# A nanobody against a YolD-like protein

The starting design is a 116-residue nanobody (VHH) that sits against a helix and a strand of a YolD-like family protein from Bacillaceae.

Target: MIRDRGLKKWKGFFMPEHISMLNKCYVDGKKLKKPVIDEQEFEEIGVIVMESLNYLVQIKLTVWQEGYFKYHSGVVSKVDQLMKYILLEIEGRNERIMIGNITGAERI

Starting nanobody: QLQLVESGGGLVQAGGSLRLSCTASGSIYQVGWFRQGPGKEREFVAVIELDKGPTYYVDSVKGRFTISRDNAKNTLYLQMNSLKSEDTAVYYCAAITYPPRLERYWGKGTRVTVSS

In silico complex, binder last:
Amino acid sequence: MIRDRGLKKWKGFFMPEHISMLNKCYVDGKKLKKPVIDEQEFEEIGVIVMESLNYLVQIKLTVWQEGYFKYHSGVVSKVDQLMKYILLEIEGRNERIMIGNITGAERI
Amino acid sequence: QLQLVESGGGLVQAGGSLRLSCTASGSIYQVGWFRQGPGKEREFVAVIELDKGPTYYVDSVKGRFTISRDNAKNTLYLQMNSLKSEDTAVYYCAAITYPPRLERYWGKGTRVTVSS
Repeated sequence: MIRDRGLKKWKGFFMPEHISMLNKCYVDGKKLKKPVIDEQEFEEIGVIVMESLNYLVQIKLTVWQEGYFKYHSGVVSKVDQLMKYILLEIEGRNERIMIGNITGAERI
Repeated sequence: QLQLVESGGGLVQAGGSLRLSCTASGSIYQVGWFRQGPGKEREFVAVIELDKGPTYYVDSVKGRFTISRDNAKNTLYLQMNSLKSEDTAVYYCAAITYPPRLERYWGKGTRVTVSS
């Protein structure tokens, strides 16, 4: 089992609930407002989120909220696969971000 | 709520050794050590995955630091040998709980000062 840079493929992004969220994103993006994120892009986001959780990597998330893209930079402190959100710690405060609204992630 | 308590920090001369301990109040999935030097951000030092899993270290401590776990005592250790002044920091134990709610918890930290 490979555990290095390839932090285990983050299976949680593609749980049945997350598949439903993905379908929602596709429908919304096709109808104007929400971009479509394919499975490969979601997997890449998951790797970056888990790196932040595991190793304190500072990351920048692109979040679609009610017709706007917002950018949040911080370190992930929690991933809740049941309630489908993460907590991103920004300057000592936790920002709750719904996993289905994350459209991009990058390491800083 | 998971609680982590570190101990074993102190003042030591360069070239010396210290052993840090971290005791957890409950079950943990991943556990490791981080450190924060004066005026710096907290950085990764070492992690041990699962009960017997692989260990990973930041390059600057490889060969000098060893992370280990004693399941009977629910305790994580960091053996620090050949200490250098740049190892001076507050060392924090961190643990991540089991899926599906992966949450990182921190100890309060234990200070390590390495004098030249």

Binder P100, L102 and R104 form backbone hydrogen bonds with target Q81, V79 and S77, while binder R101 and E103 make salt bridges to target D80 and K78. Binder F34, R42, F44, I96 and W106 cover target L53 through L56, where the helix ends. All structures here, and every gain, loss or tie, are computed estimates, not measurements.

## R101I + E103Y

Q: What happens when both salt-bridging residues become uncharged?

A: Predicted affinity falls sharply. Binder I101 touches target D80 and L82, and binder Y103 lies against target K78, but both salt bridges disappear. Lost charge pairing may contribute, though neither change is tested alone.

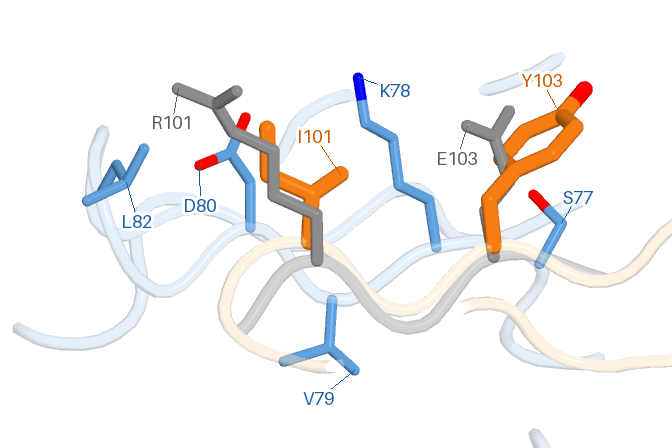
R101I + E103Y near target K78, D80 and L82, with old side chains gray, new ones orange and target residues blue. In every panel, a dashed line is a polar contact in that particular model; the text goes by what most predictions agree on, which may be fewer bonds.

## I96E + R101G

Q: How does an acid at 96 fare with glycine at 101?

A: The variant ranks far lower and has no reliable pose. Binder I96 covered target L53 and N54, where a charge may be costly to bury, and glycine cannot bridge to target D80.

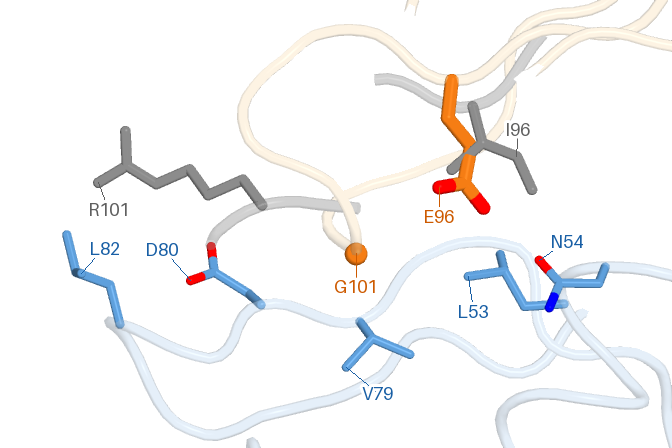
I96E + R101G overlaid on the earlier pose, near target L53, N54 and D80.

## L50W + I96L

Q: What do two hydrophobic exchanges do?

A: By the model, binding becomes much less likely, and placement is uncertain. Binder L50 had no consistent target contact. Leucine at 96 may fit target L53 and N54 poorly, or tryptophan may disturb the nanobody itself.

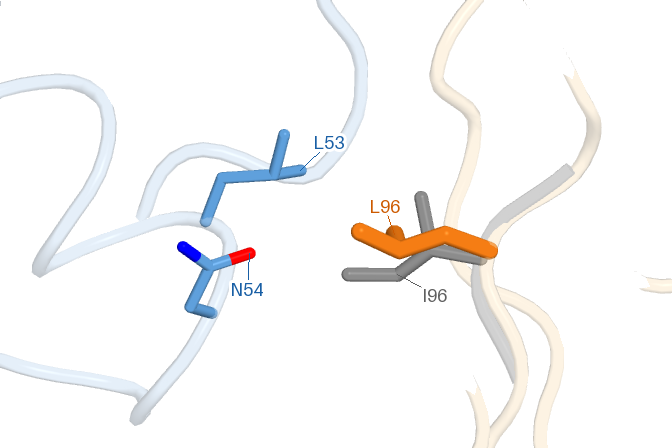
I96L beside target L53 and N54.

## P54D + R101T

Q: What follows from aspartate at 54 and threonine at 101?

A: The ranking is essentially unchanged, so the start remains the working design. Binder position 54 loses contact with target R3. Binder T101 trades the salt bridge for contact with target K78, and binder Q30 gains a hydrogen bond to target N54. The bridge to target D80 appears replaceable.

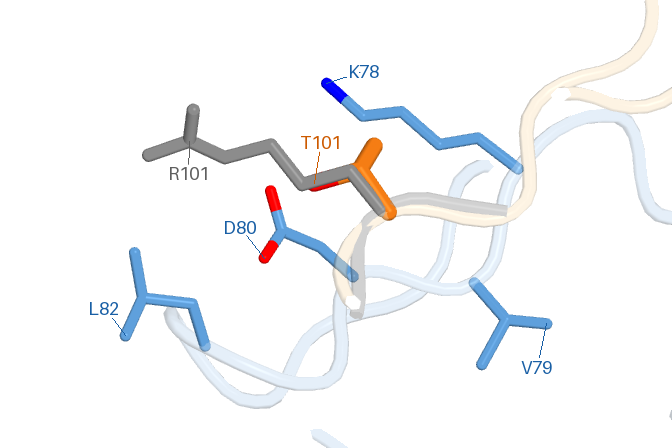
R101T near target K78, D80 and L82.

## P54D + P99G

Q: What if that aspartate comes with glycine at 99?

A: Predicted affinity rises, and this becomes the working design. Contact with target R3 and a glancing touch on target Q81 vanish, while binder Y29, Q30 and Y56 gain packing against target K9, N54 and R5, respectively. Removing rigid prolines may let the loops settle differently.

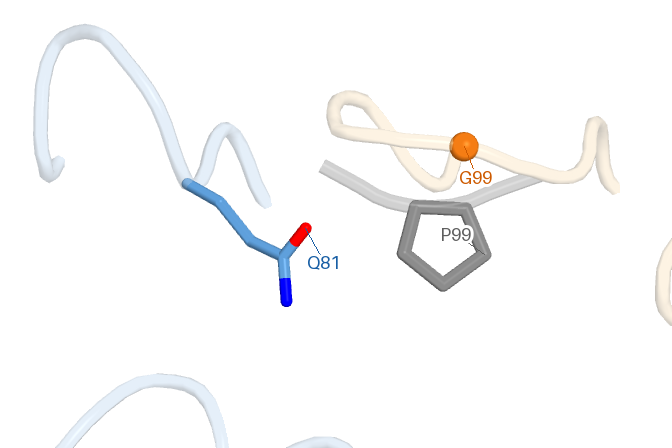
P99G beside target Q81.

## K52S + R101I

Q: How does the design respond to losing two positive charges?

A: It is expected to be a stronger binder, and both changes are kept. Serine removes a charge that sat near target K8, plausibly easing repulsion. In the preceding design, binder R101 only packed against target D80; isoleucine also reaches target K78 and L82. Either change could be responsible.

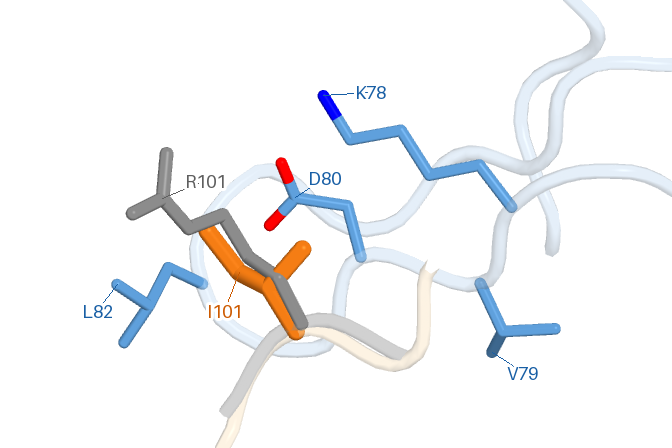
R101I among target K78, D80 and L82.

## Y29N + L102F

Q: What comes of removing a ring at 29 and adding one at 102?

A: This scores far below the working design. Binder F102 keeps the backbone bond to target V79 but leaves target M50 and L53 for K9, V79 and Q81, suggesting a poor fit against the helix. Binder N29 only grazes target K9, and binder Q30 loses its packing on target N54.

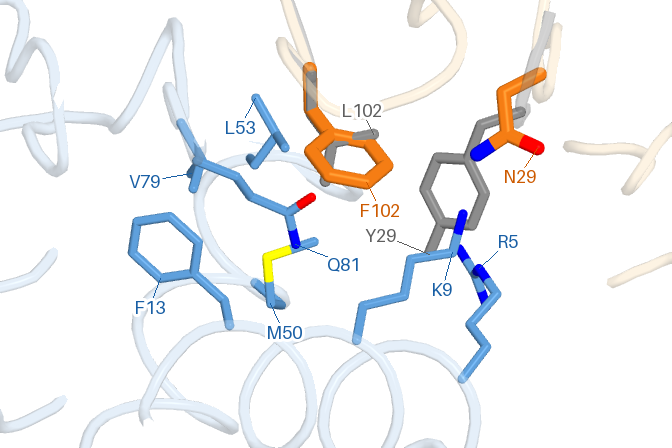
Y29N + L102F with target K9, M50, L53 and V79.

## Q30L + Y98S

Q: Where do leucine at 30 and serine at 98 leave the design?

A: It ranks higher, and both changes carry forward. Binder L30 rests on target N54 as glutamine did, and binder S98 gives up a faint contact with target K9. Binder Y29 now lies against target M50 and N54, so the benefit may be indirect.

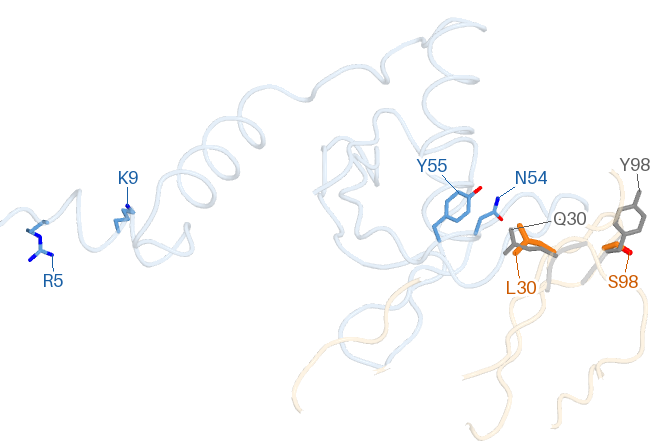
Q30L + Y98S near target K9, N54 and Y55.

## P100Y + R104F

Q: How do aromatic rings fare at 100 and 104?

A: Predicted affinity drops steeply, with no dependable pose. Binder R104 donated hydrogen bonds to the backbone of target L53 and V76, which a phenylalanine side chain cannot do. Proline's fit against target L82 may also be missed.

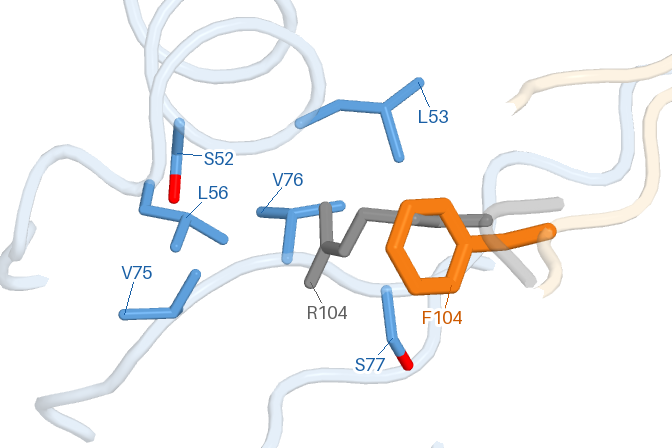
R104F overlaid on the earlier pose, near target L53, L56, V76 and S77.

## Y29N + P100S

Q: What about small polar residues at 29 and 100?

A: The variant is expected to be a much weaker binder. Binder S100 retains proline's contacts with target Q81 and L82, whereas binder N29 loses the packing on target M50 and N54 and the hydrogen bond to the latter. That points toward the missing tyrosine, though serine could also loosen the loop.

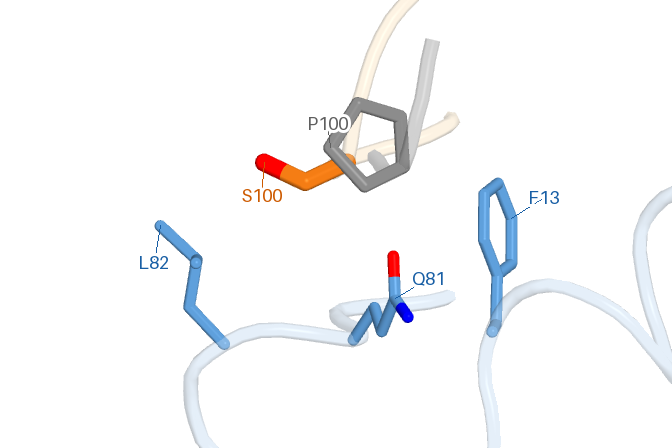
P100S near target F13, Q81 and L82, with the old binder overlaid on the new pose.

## Y29S + I101W

Q: Suppose position 29 shrinks while 101 grows?

A: The result ranks far lower and cannot be placed reliably. Serine lacks the ring that covered target M50 and N54, and tryptophan may be too bulky beside target K78 and D80.

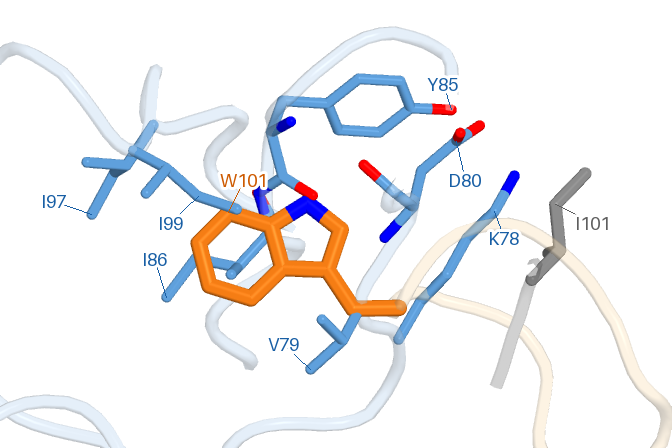
I101W overlaid on the earlier pose, near target K78, D80 and Y85.

## I101W + L102Y

Q: What do neighboring aromatics at 101 and 102 bring?

A: The model finds this pair far less likely to bind and gives no trustworthy pose. Binder I101 lay against target K78 and D80, and binder L102 against target M50 and L53. Larger rings might crowd the backbone pairing with target V79.

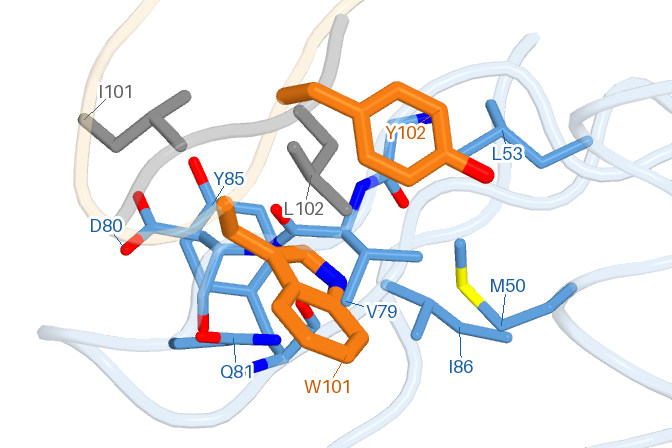
I101W + L102Y overlaid on the earlier pose, near target M50, L53, K78 and D80.

## P100T + E103D

Q: How does threonine at 100 combine with a shorter acid at 103?

A: The combination scores below the working design. Binder T100 keeps the backbone bond to target Q81 but loses contact with target L82, while binder D103 still touches target K78. The lost hydrophobic contact is one possible cause.

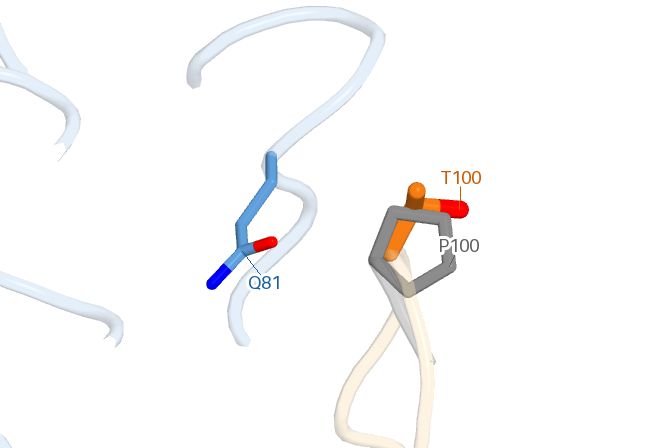
P100T beside target Q81, with the old binder overlaid on the new pose.

## Y29R + I96N

Q: What happens with arginine at 29 and asparagine at 96?

A: A large fall in predicted affinity follows, and the pose is uncertain. Binder Y29 and I96 together covered target M50, L53 and N54. More polar replacements probably suit this largely hydrophobic patch less well.

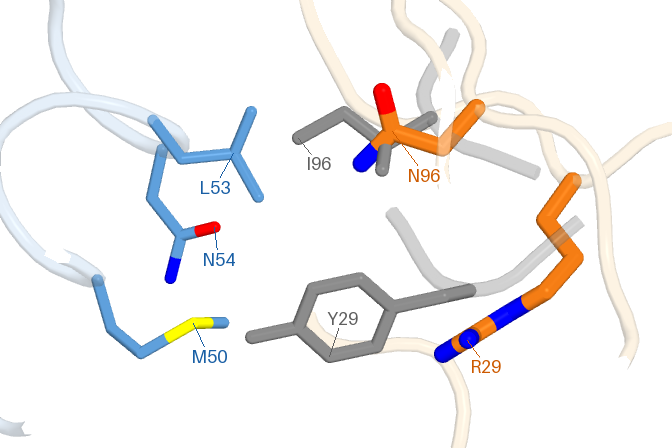
Y29R + I96N overlaid on the earlier pose, near target M50, L53 and N54.

## L102I + E103Y

Q: How do isoleucine at 102 and tyrosine at 103 compare?

A: They rank far below the working design, with no clear placement. Isoleucine branches closer to the backbone and may fit target M50 and L53 poorly, while tyrosine removes the negative charge beside target K78.

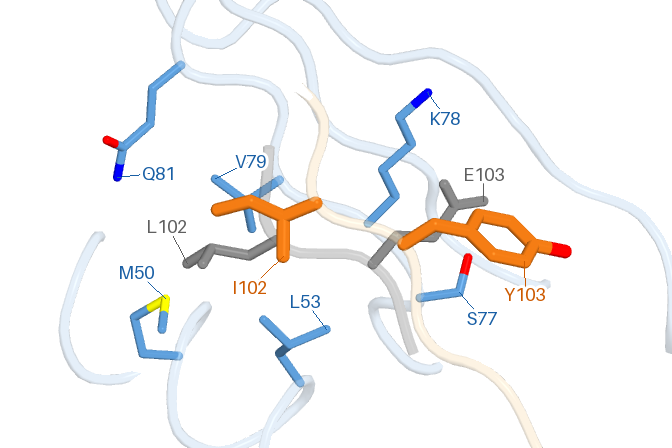
L102I + E103Y overlaid on the earlier pose, near target M50, L53 and K78.

## L30Q + V31M

Q: What if glutamine returns at 30, with methionine at 31?

A: Predicted affinity holds about level, and neither change is kept. Binder Q30 still meets target N54, and position 31 still has no consistent contact. Binder Y29 loses packing on target M50 and N54 while binder L102 gains target F13, perhaps in compensation.

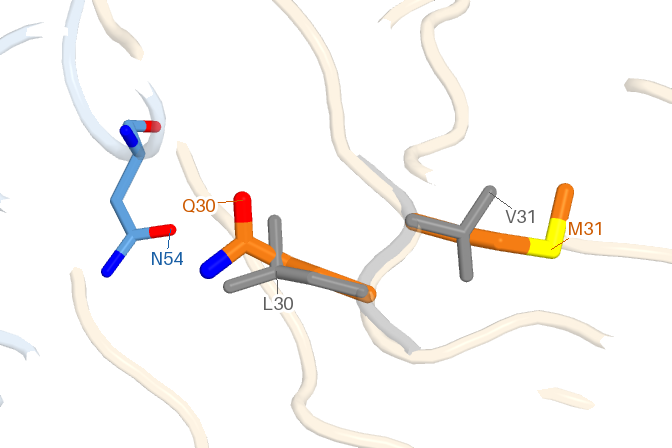
L30Q + V31M near target N54, with the old binder overlaid on the new pose.

## P100G + R104N

Q: What is the effect of glycine at 100 and asparagine at 104?

A: A much weaker binder is predicted, and its pose is unresolved. Glycine has no side chain to offer target L82, and asparagine is probably too short to reproduce arginine's bonds to target L53 and V76.

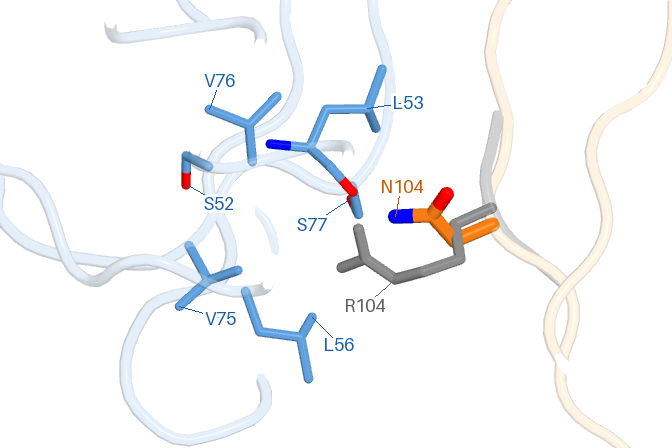
R104N overlaid on the earlier pose, near target L53, V76 and S77.

## The resulting design

The best design carries Q30L + K52S + P54D + Y98S + P99G + R101I and ranks far above the start, with a confidently predicted interface.

Final nanobody: QLQLVESGGGLVQAGGSLRLSCTASGSIYLVGWFRQGPGKEREFVAVIELDSGDTYYVDSVKGRFTISRDNAKNTLYLQMNSLKSEDTAVYYCAAITSGPILERYWGKGTRVTVSS

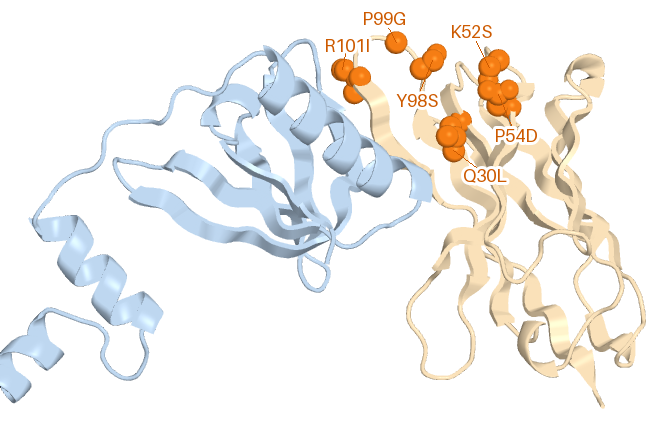
The final complex, with the target pale blue, the binder pale orange and side chains that differ from the start as orange spheres.

## What this target wants

The predictions favor a binder whose residues 100 to 104 pair with the backbone of target S77 to Q81. The preferred side chains are proline at 100 against target L82, isoleucine at 101 over target K78 and D80, leucine at 102 against target M50 and L53, glutamate at 103 beside target K78, and arginine at 104 to reach the backbone of target L53 and V76.

Along the helix, they favor binder Y29 and I96 covering target M50, L53 and N54, with binder F34, R42, F44, V47 and W106 around target Y55 and L56. Binder position 30 accepts leucine or glutamine, and the top design has small residues at 52, 98 and 99.

The predictions argue against aromatics at 102 or 103, tryptophan at 101, replacing binder Y29, I96, P100 or R104, and possibly positive charge near target K8. Because every variant carries two changes, each single-position preference remains an inference.